Reading a nanobody interface with a DUF1659 domain

The starting design is a 118-residue nanobody (VHH) with no reliably predicted way of sitting on its target, a DUF1659 domain-containing protein from Eubacterium. All structures and binding effects here are computed rather than measured, and they may be mistaken.

Target sequence: MAYERVKLKNQLQLILNYGEFEGKIKKKTKSYPDLGLDEAIVTPEAVVLTGKAIGKLITPIVTDSNNIMTYQNIERA

Starting nanobody: EVQLVESGGGLVQPGGSLTLSCAASGSSSSAFINAWYRQAPGKKRELVAGILSFGGALYMDSVKGRFTISRDNAKNSVYLQMNSLRAEDTAVYYCAALLHLDSTGLYWGQGTLVTVSS

Co-folded model of the target and the binder:
Amino acid sequence: MAYERVKLKNQLQLILNYGEFEGKIKKKTKSYPDLGLDEAIVTPEAVVLTGKAIGKLITPIVTDSNNIMTYQNIERA
Amino acid sequence: EVQLVESGGGLVQPGGSLTLSCAASGSSSSAFINAWYRQAPGKKRELVAGILSFGGALYMDSVKGRFTISRDNAKNSVYLQMNSLRAEDTAVYYCAALLHLDSTGLYWGQGTLVTVSS
């Protein structure tokens, strides 16, 4: 019986600050699929720089850049 | 200096398809991000789709599943395939490029009009 962990998907998650609304800071989480599975390419630096680059494309301020790697655990014969 | 030129806009019926093209000149390297924006009359310009230098694609929720962004590095061109078009997709579409993270801003095309009407 052999078990392994296989990368399934990697999502970019940005925390967006839309500014103050009725005395409260409005924040949202926006996720983008298909960031890529190869960690030699999708490094911590790449994730942060991508978040900053997307921040230049959109109106809200990007406060955090995360990636979410989803794994499948499988049993091999 | 980079120049971006959009093409492929026009009039199309609801449910139809169009392919927008964005040709870049003046640079031999791929942009860090290529993007398509749109601006409908009376509304703010909004990001429609983006493509990252390492291949990931980004879409606004309302176009996901209907629009596909792609890039042909040999032709230095970016495409937006728009399927299942709706009246709400009517807008001027702009391509944009962020060449490097340390760039002072985006390069913009002049826009191409897409009208979805019966």

Residues are numbered sequentially along each chain, not by an antibody convention. Target residues are always labelled as such, and all others belong to the binder, whose three variable loops are CDR1, CDR2 and CDR3. Each round makes several substitutions together in the template, meaning the best design so far, and is judged against it.

1. Predicted binding after L52D+G56I is far stronger. The nanobody now takes a definite position, with both new CDR2 residues at the interface: D52 hydrogen bonds to target T50, on a helix, and I56 rests against target L35, in a loop. Aspartate can accept a hydrogen bond from a threonine hydroxyl, and isoleucine offers a nonpolar surface that glycine lacks, so either or both may be responsible. This design becomes the template.

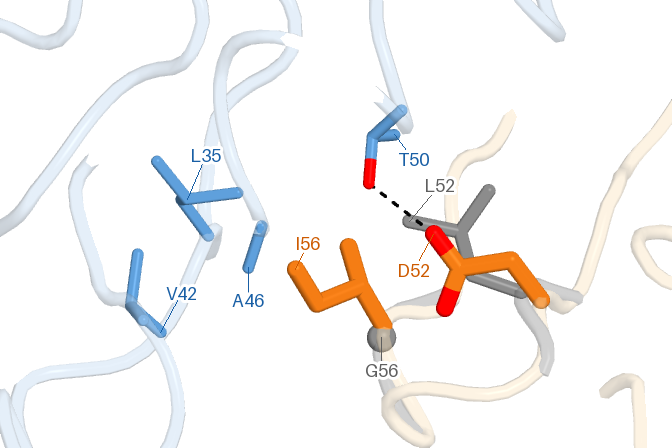
L52D+G56I near target L35, V42, A46 and T50, with the old binder laid onto the new pose, old side chains in gray, new ones in orange and target residues in blue. Here and below, any dashes link polar atoms that lie close in one sampled model; only those that persist from model to model count as bonds in the text.

2. When F54Y+L58Y is introduced into the template, modelled binding declines sharply. In CDR2, F54 lies against target A46 and L49, whereas Y54 finds no lasting partner. L58 touches target L12, Y32 and I54, whereas Y58 meets target L57 instead. The nanobody shifts, and framework K64 loses its salt bridge to target D34. The new hydroxyls may be awkward to accommodate on these largely nonpolar patches. The template is unchanged.

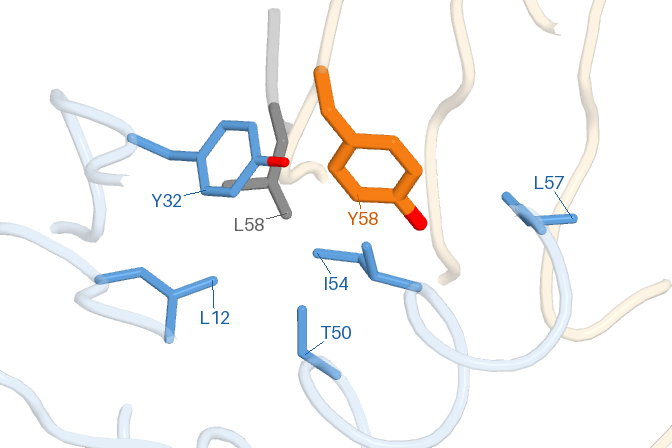
L58Y among target L12, Y32, T50, I54 and L57.

3. F32Y+Y59P is a large predicted loss for binding. In the template, F32 of CDR1 covers target L49 and A53, while Y59 of CDR2 only grazes target Y32. The variant cannot be placed reliably. Proline may distort the backbone beside L58, or the added hydroxyl may suit the helix face poorly. Neither substitution is kept.

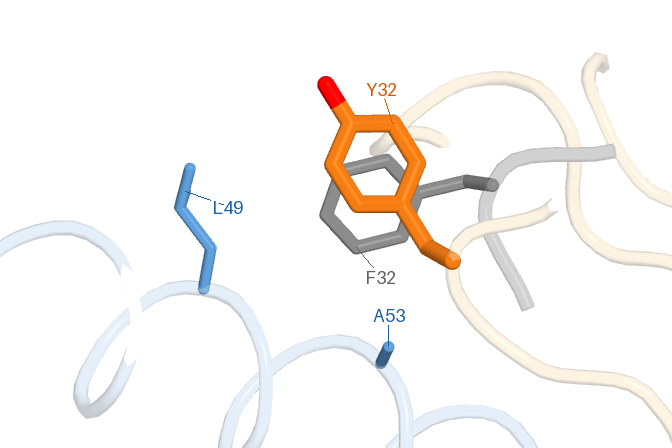
F32Y beside target L49 and A53.

4. With I33E+F54I+D102N in place, the target is expected to be engaged far worse than by the template, and no clear binding position emerges. Glutamate puts a charge where I33 meets nonpolar target A53 and L57, and F54I removes the ring from target A46 and L49. Both seem likelier causes than the change at D102, which merely brushes target K56. The template stands.

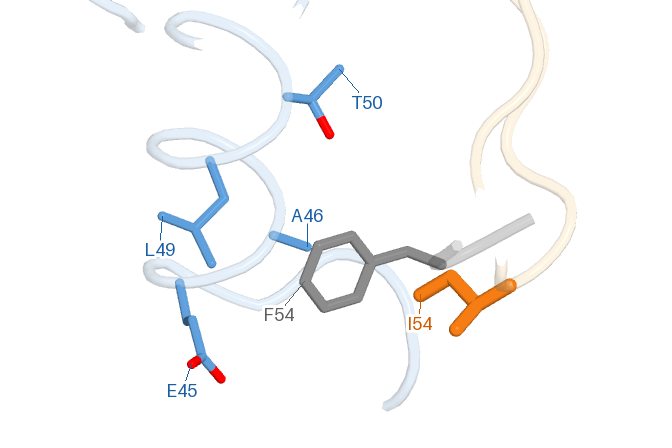
F54I near target E45, A46, L49 and T50, with the variant laid onto the template's pose.

5. The model output for S30I+T104D is improved binding. Neither position 30 in CDR1 nor position 104 in CDR3 holds a steady contact with the target, before or after, and L98 even loses its contact with target A53. The contacts do not explain this gain. Both substitutions enter the template.

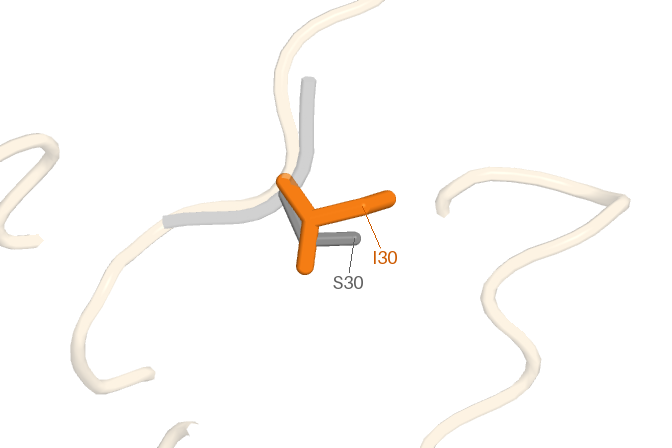
S30I, with no target residue near enough to be drawn.

6. Computed binding after I56L+L106H is far weaker. L56 keeps target L35 but trades target T50 for target V42 and A46. H106, in CDR3, still touches target L57 and adds a hydrogen bond to the backbone of target K56. Other contacts appear too, but I33 and A35 part from target L57, and framework Y37 loses its hydrogen bond to that residue's backbone. The new contacts apparently cannot make up for those lost. Both substitutions are dropped.

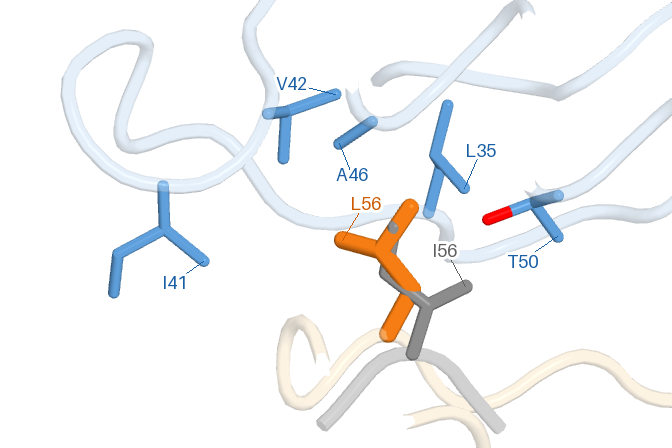
I56L among target L35, I41, V42, A46 and T50.

7. When D52S+F54S is introduced, predicted binding falls steeply, and the nanobody has no settled position. Serine can hydrogen bond, but it may be too short to reach target T50 as D52 does. It also offers little to replace the F54 ring over target A46 and L49. The template remains as it is.

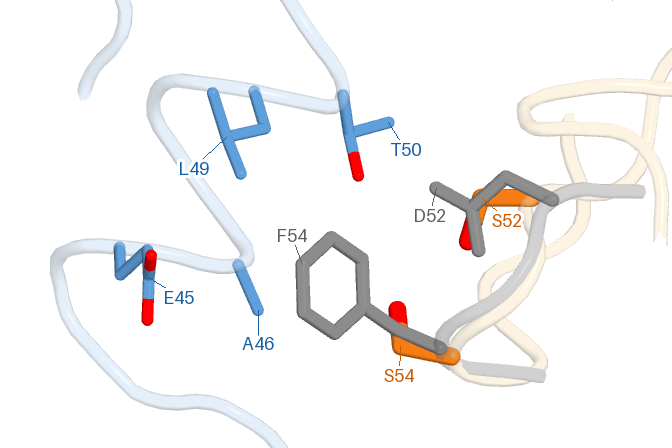
D52S+F54S beside target E45, A46, L49 and T50.

8. I33V+A57T+L58F is a predicted gain for binding. F58 keeps the leucine's contacts with target Y32 and I54 and extends to target T50 and L57. The smaller V33 holds target A53 but releases target L57, and F32 leaves target L49. A57 skims target D34, while T57 has no regular partner. Plausibly the broad ring fills space that valine vacates, though no substitution can be credited alone. All three are carried forward.

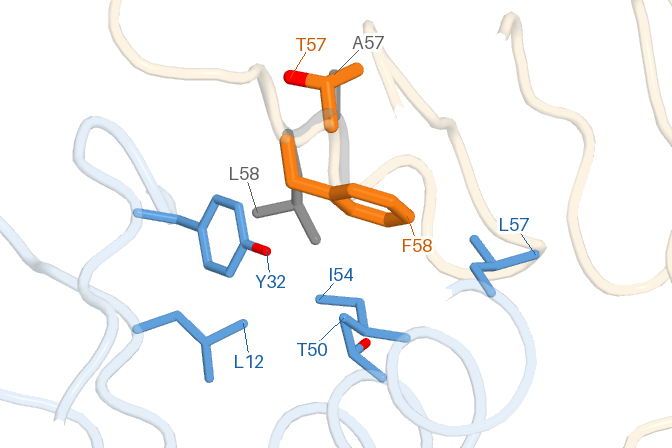
A57T+L58F with target L12, Y32, T50, I54 and L57.

9. With V33M+Y59W in place, modelled engagement is worse than the template's. M33 reaches beyond target A53 to target I54 and L57, and W59 settles on target P33, where Y59 only grazes target Y32. F32 and L98 also gain contacts. However, F58 leaves target T50, L106 leaves target L57, and the K64 salt bridge breaks. The larger side chains may win their contacts by displacing others. The template is retained.

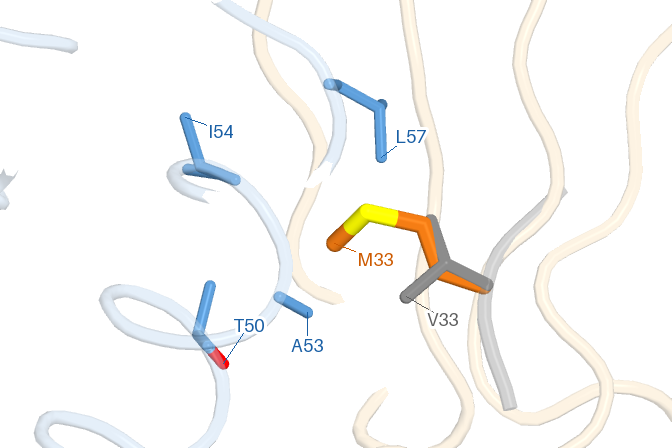
V33M facing target T50, A53, I54 and L57.

10. For V33F+D52Q+Y59F, the model gives severely impaired binding and no dependable placement. Phenylalanine may be too bulky where V33 meets target A53, in line with the methionine result. Glutamine changes both the reach and the charge of the side chain that bonds to target T50. Y59F, at a marginal contact, is a less likely cause. None is kept.

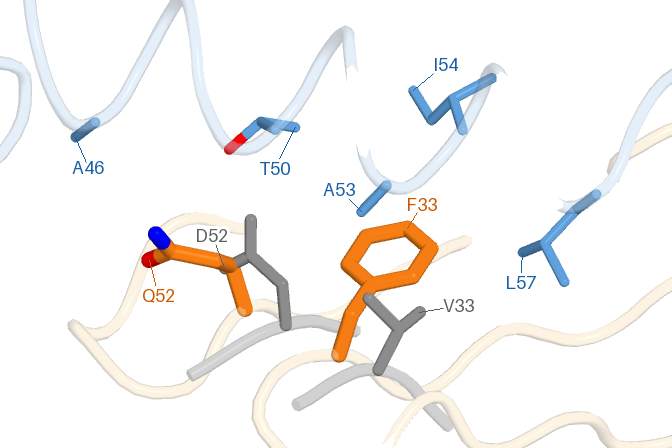
V33F+D52Q near target A46, T50, A53, I54 and L57.

11. Binding after I56L+F58L is predicted to be far weaker. L56 touches target L35 and T50 just as isoleucine does, but L58 keeps only target Y32 and I54, giving up target T50 and L57. Y37 no longer rests on target L57, and the K64 salt bridge goes. This supports a role for the F58 ring, although I56L also features in the loss in round 6 and may share the cost. The template keeps I56 and F58.

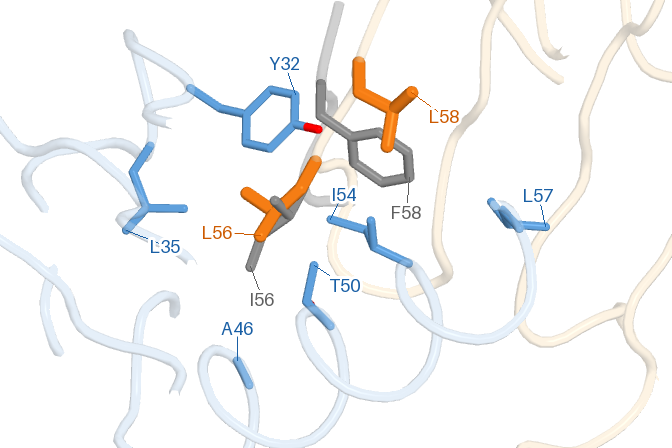
I56L+F58L with target Y32, L35, A46, T50, I54 and L57.

12. When F58Y+Y59L+L101N is introduced, computed binding declines greatly. Y58 meets the same target residues as F58, and position 59 stays marginal. In CDR3, N101 preserves the backbone hydrogen bond to target K56 but loses the leucine's packing against target L49, K52 and A53. The K64 salt bridge also disappears. Lost nonpolar packing is a reasonable explanation, though the Y58 hydroxyl may contribute. The template does not change.

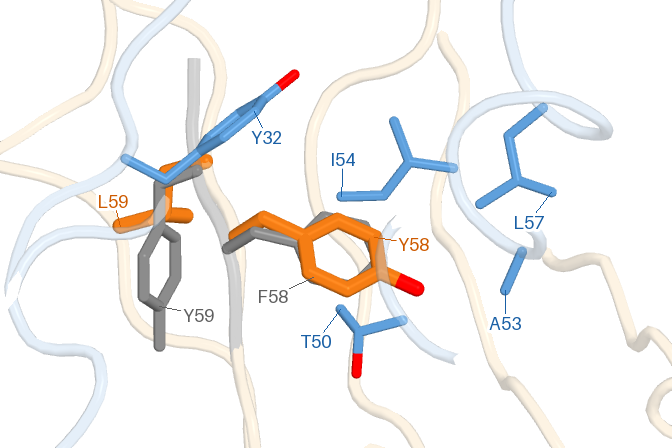
F58Y+Y59L near target Y32, T50, A53, I54 and L57.

13. D52W+Y59V+L98Q is a heavy loss for modelled binding, leaving the nanobody's position uncertain. Tryptophan probably crowds the site where the small D52 bonds to target T50. Glutamine makes position 98 polar where leucine leans on target K56, a residue whose long carbon chain can serve as a packing surface. Y59V alters only a glancing contact. All three are discarded.

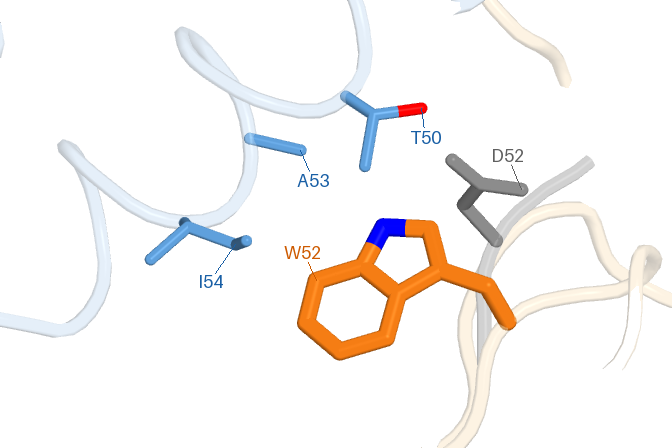
D52W beside target T50, A53 and I54.

14. With F54R+S103F+L106F in place, the target is predicted to be engaged far worse, with no well-defined complex. Arginine brings a charge to the nonpolar patch at target A46 and L49. In CDR3, S103 makes a backbone hydrogen bond to target K56 and L106 touches target L57, and two new rings could disturb that arrangement. The template stands.

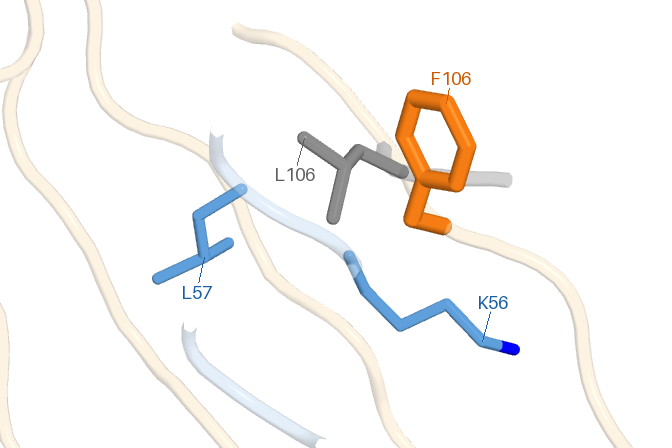
L106F beside target K56 and L57, with the variant laid onto the template's pose.

15. The model output for D52R+F54V is strongly impaired binding. R52 still hydrogen bonds to target T50 and adds packing on target L49 and T50, but V54 loses the ring's hold on target A46 and L49. Although F32 regains target L49, I56 leaves target T50 and L101 leaves target L49 and A53. The hydrogen bond seems insufficient when the packing around it loosens. Neither substitution is adopted.

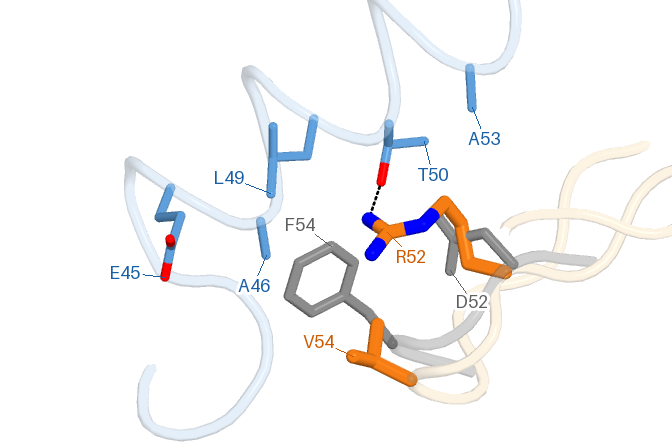
D52R+F54V with target E45, A46, L49, T50 and A53.

16. Expected binding after F54K+L101W is far weaker, and the variant has no trustworthy placement. In the template, F54 and L101 both touch target L49, together spanning the helix from target A46 to A53. Lysine replaces a flat nonpolar face with a flexible charged chain, and tryptophan may overfill the leucine's space. The template is unchanged.

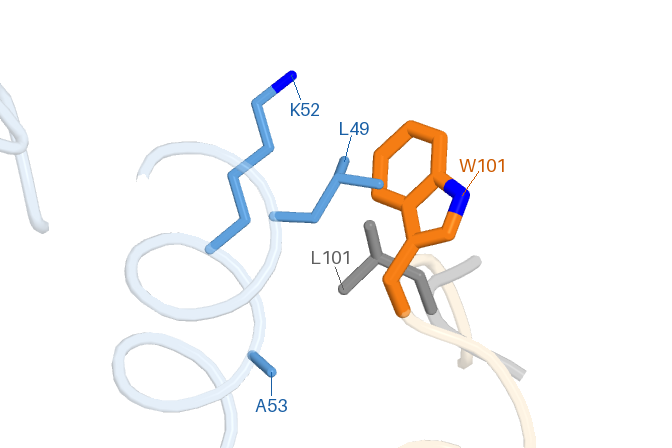
L101W against target L49, K52 and A53.

17. When A35F+I56N+L101W is introduced, predicted binding drops sharply, again with no clear position on the target. A35 already touches target L57 with just a methyl side chain, so a ring may clash there. Asparagine puts a polar amide where I56 meets target L35 and T50. L101W recurs, but with different partners, so its own effect remains unknown. None is carried forward.

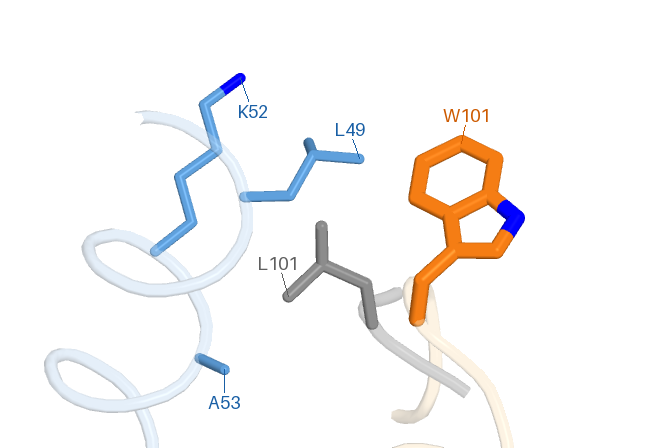
L101W near target L49, K52 and A53, with the variant laid onto the template's pose.

18. F32W+L101D is a large computed loss for binding. Where F32 touches only target A53, W32 spreads across target L49, K52, A53 and K56. D101, however, just skims target L49 and K56, losing both the leucine's packing and its backbone hydrogen bond. Tryptophan thus covers much of the same surface as L101, apparently without replacing its contribution. The template stays.

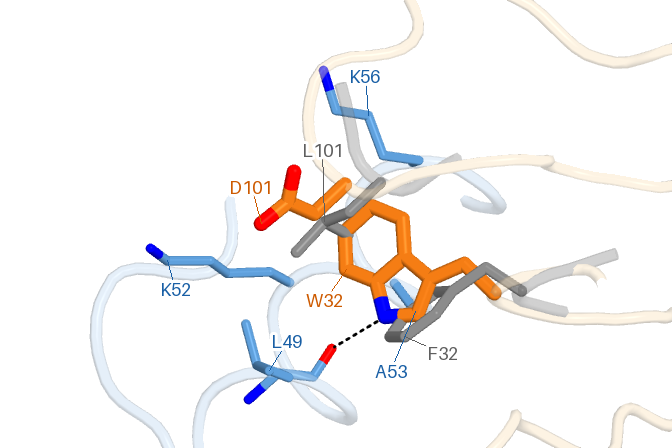
F32W+L101D with target L49, K52, A53 and K56.

19. With D52L+S103D in place, the target is engaged worse in the model than by the template. L52 touches target T50, but its side chain cannot hydrogen bond, and I56 and F58 both withdraw from that threonine. L101 exchanges packing on target L49 for target K56. D103 keeps the serine's backbone bond to target K56, which points to position 52 as the likelier cause. Neither substitution is kept.

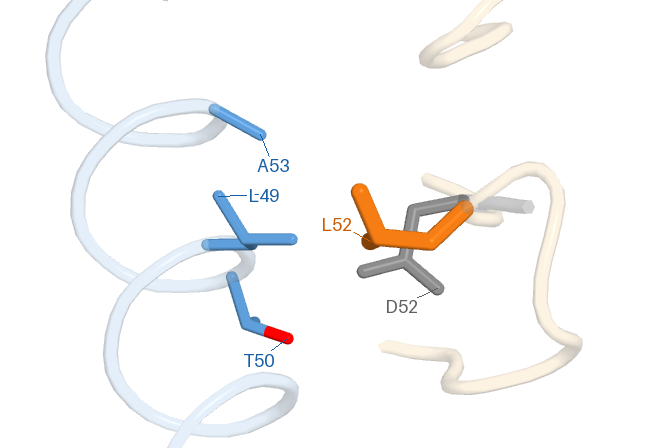
D52L beside target L49, T50 and A53.

The best design overall is the template from round 8, carrying S30I+I33V+L52D+G56I+A57T+L58F+T104D. It is predicted to bind far better than the starting nanobody, through a confidently modelled interface.

Final nanobody: EVQLVESGGGLVQPGGSLTLSCAASGSSSIAFVNAWYRQAPGKKRELVAGIDSFGITFYMDSVKGRFTISRDNAKNSVYLQMNSLRAEDTAVYYCAALLHLDSDGLYWGQGTLVTVSS

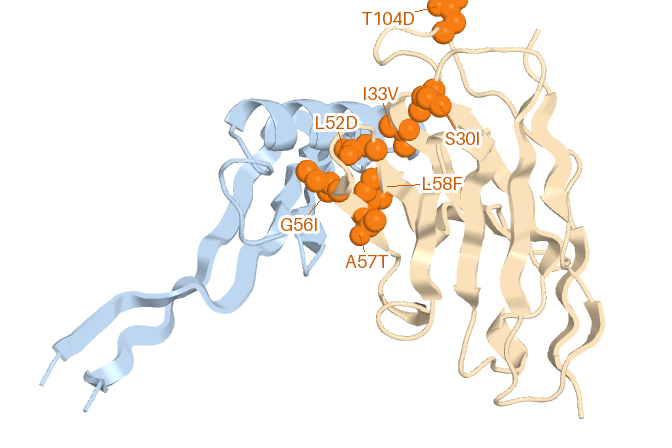
The whole final complex, with the target in pale blue, the binder in pale orange and the side chains that differ from the start as orange spheres.

The predictions favor a binder that covers the largely nonpolar helical face from target A46 to L57, together with nearby target Y32 and L35. In CDR2, that means a compact hydrogen bond acceptor, D52, for target T50, surrounded by nonpolar side chains: F54 on target A46 and L49, the branched I56 on target L35 and T50, and F58 across target Y32, T50, I54 and L57. In CDR1, F32 and the small V33 meet target A53, and A35 meets target L57. CDR3 supplies leucines at 98, 101 and 106 for packing, along with backbone hydrogen bonds from L101 and S103 to target K56. The framework takes part as well, with Y37 and L47 on target L57, and salt bridges from D61 to target K30 and from K64 to target D34.

Because substitutions always come in groups, preferences at single positions are inferences. Within that limit, the predictions disfavor replacing D52, F54, I56 or L101, adding bulk at 33 or 35, and exchanging F58 for leucine or tyrosine. They favor closely fitting nonpolar side chains around the hydrogen bond to target T50 over new contacts made at the expense of that fit.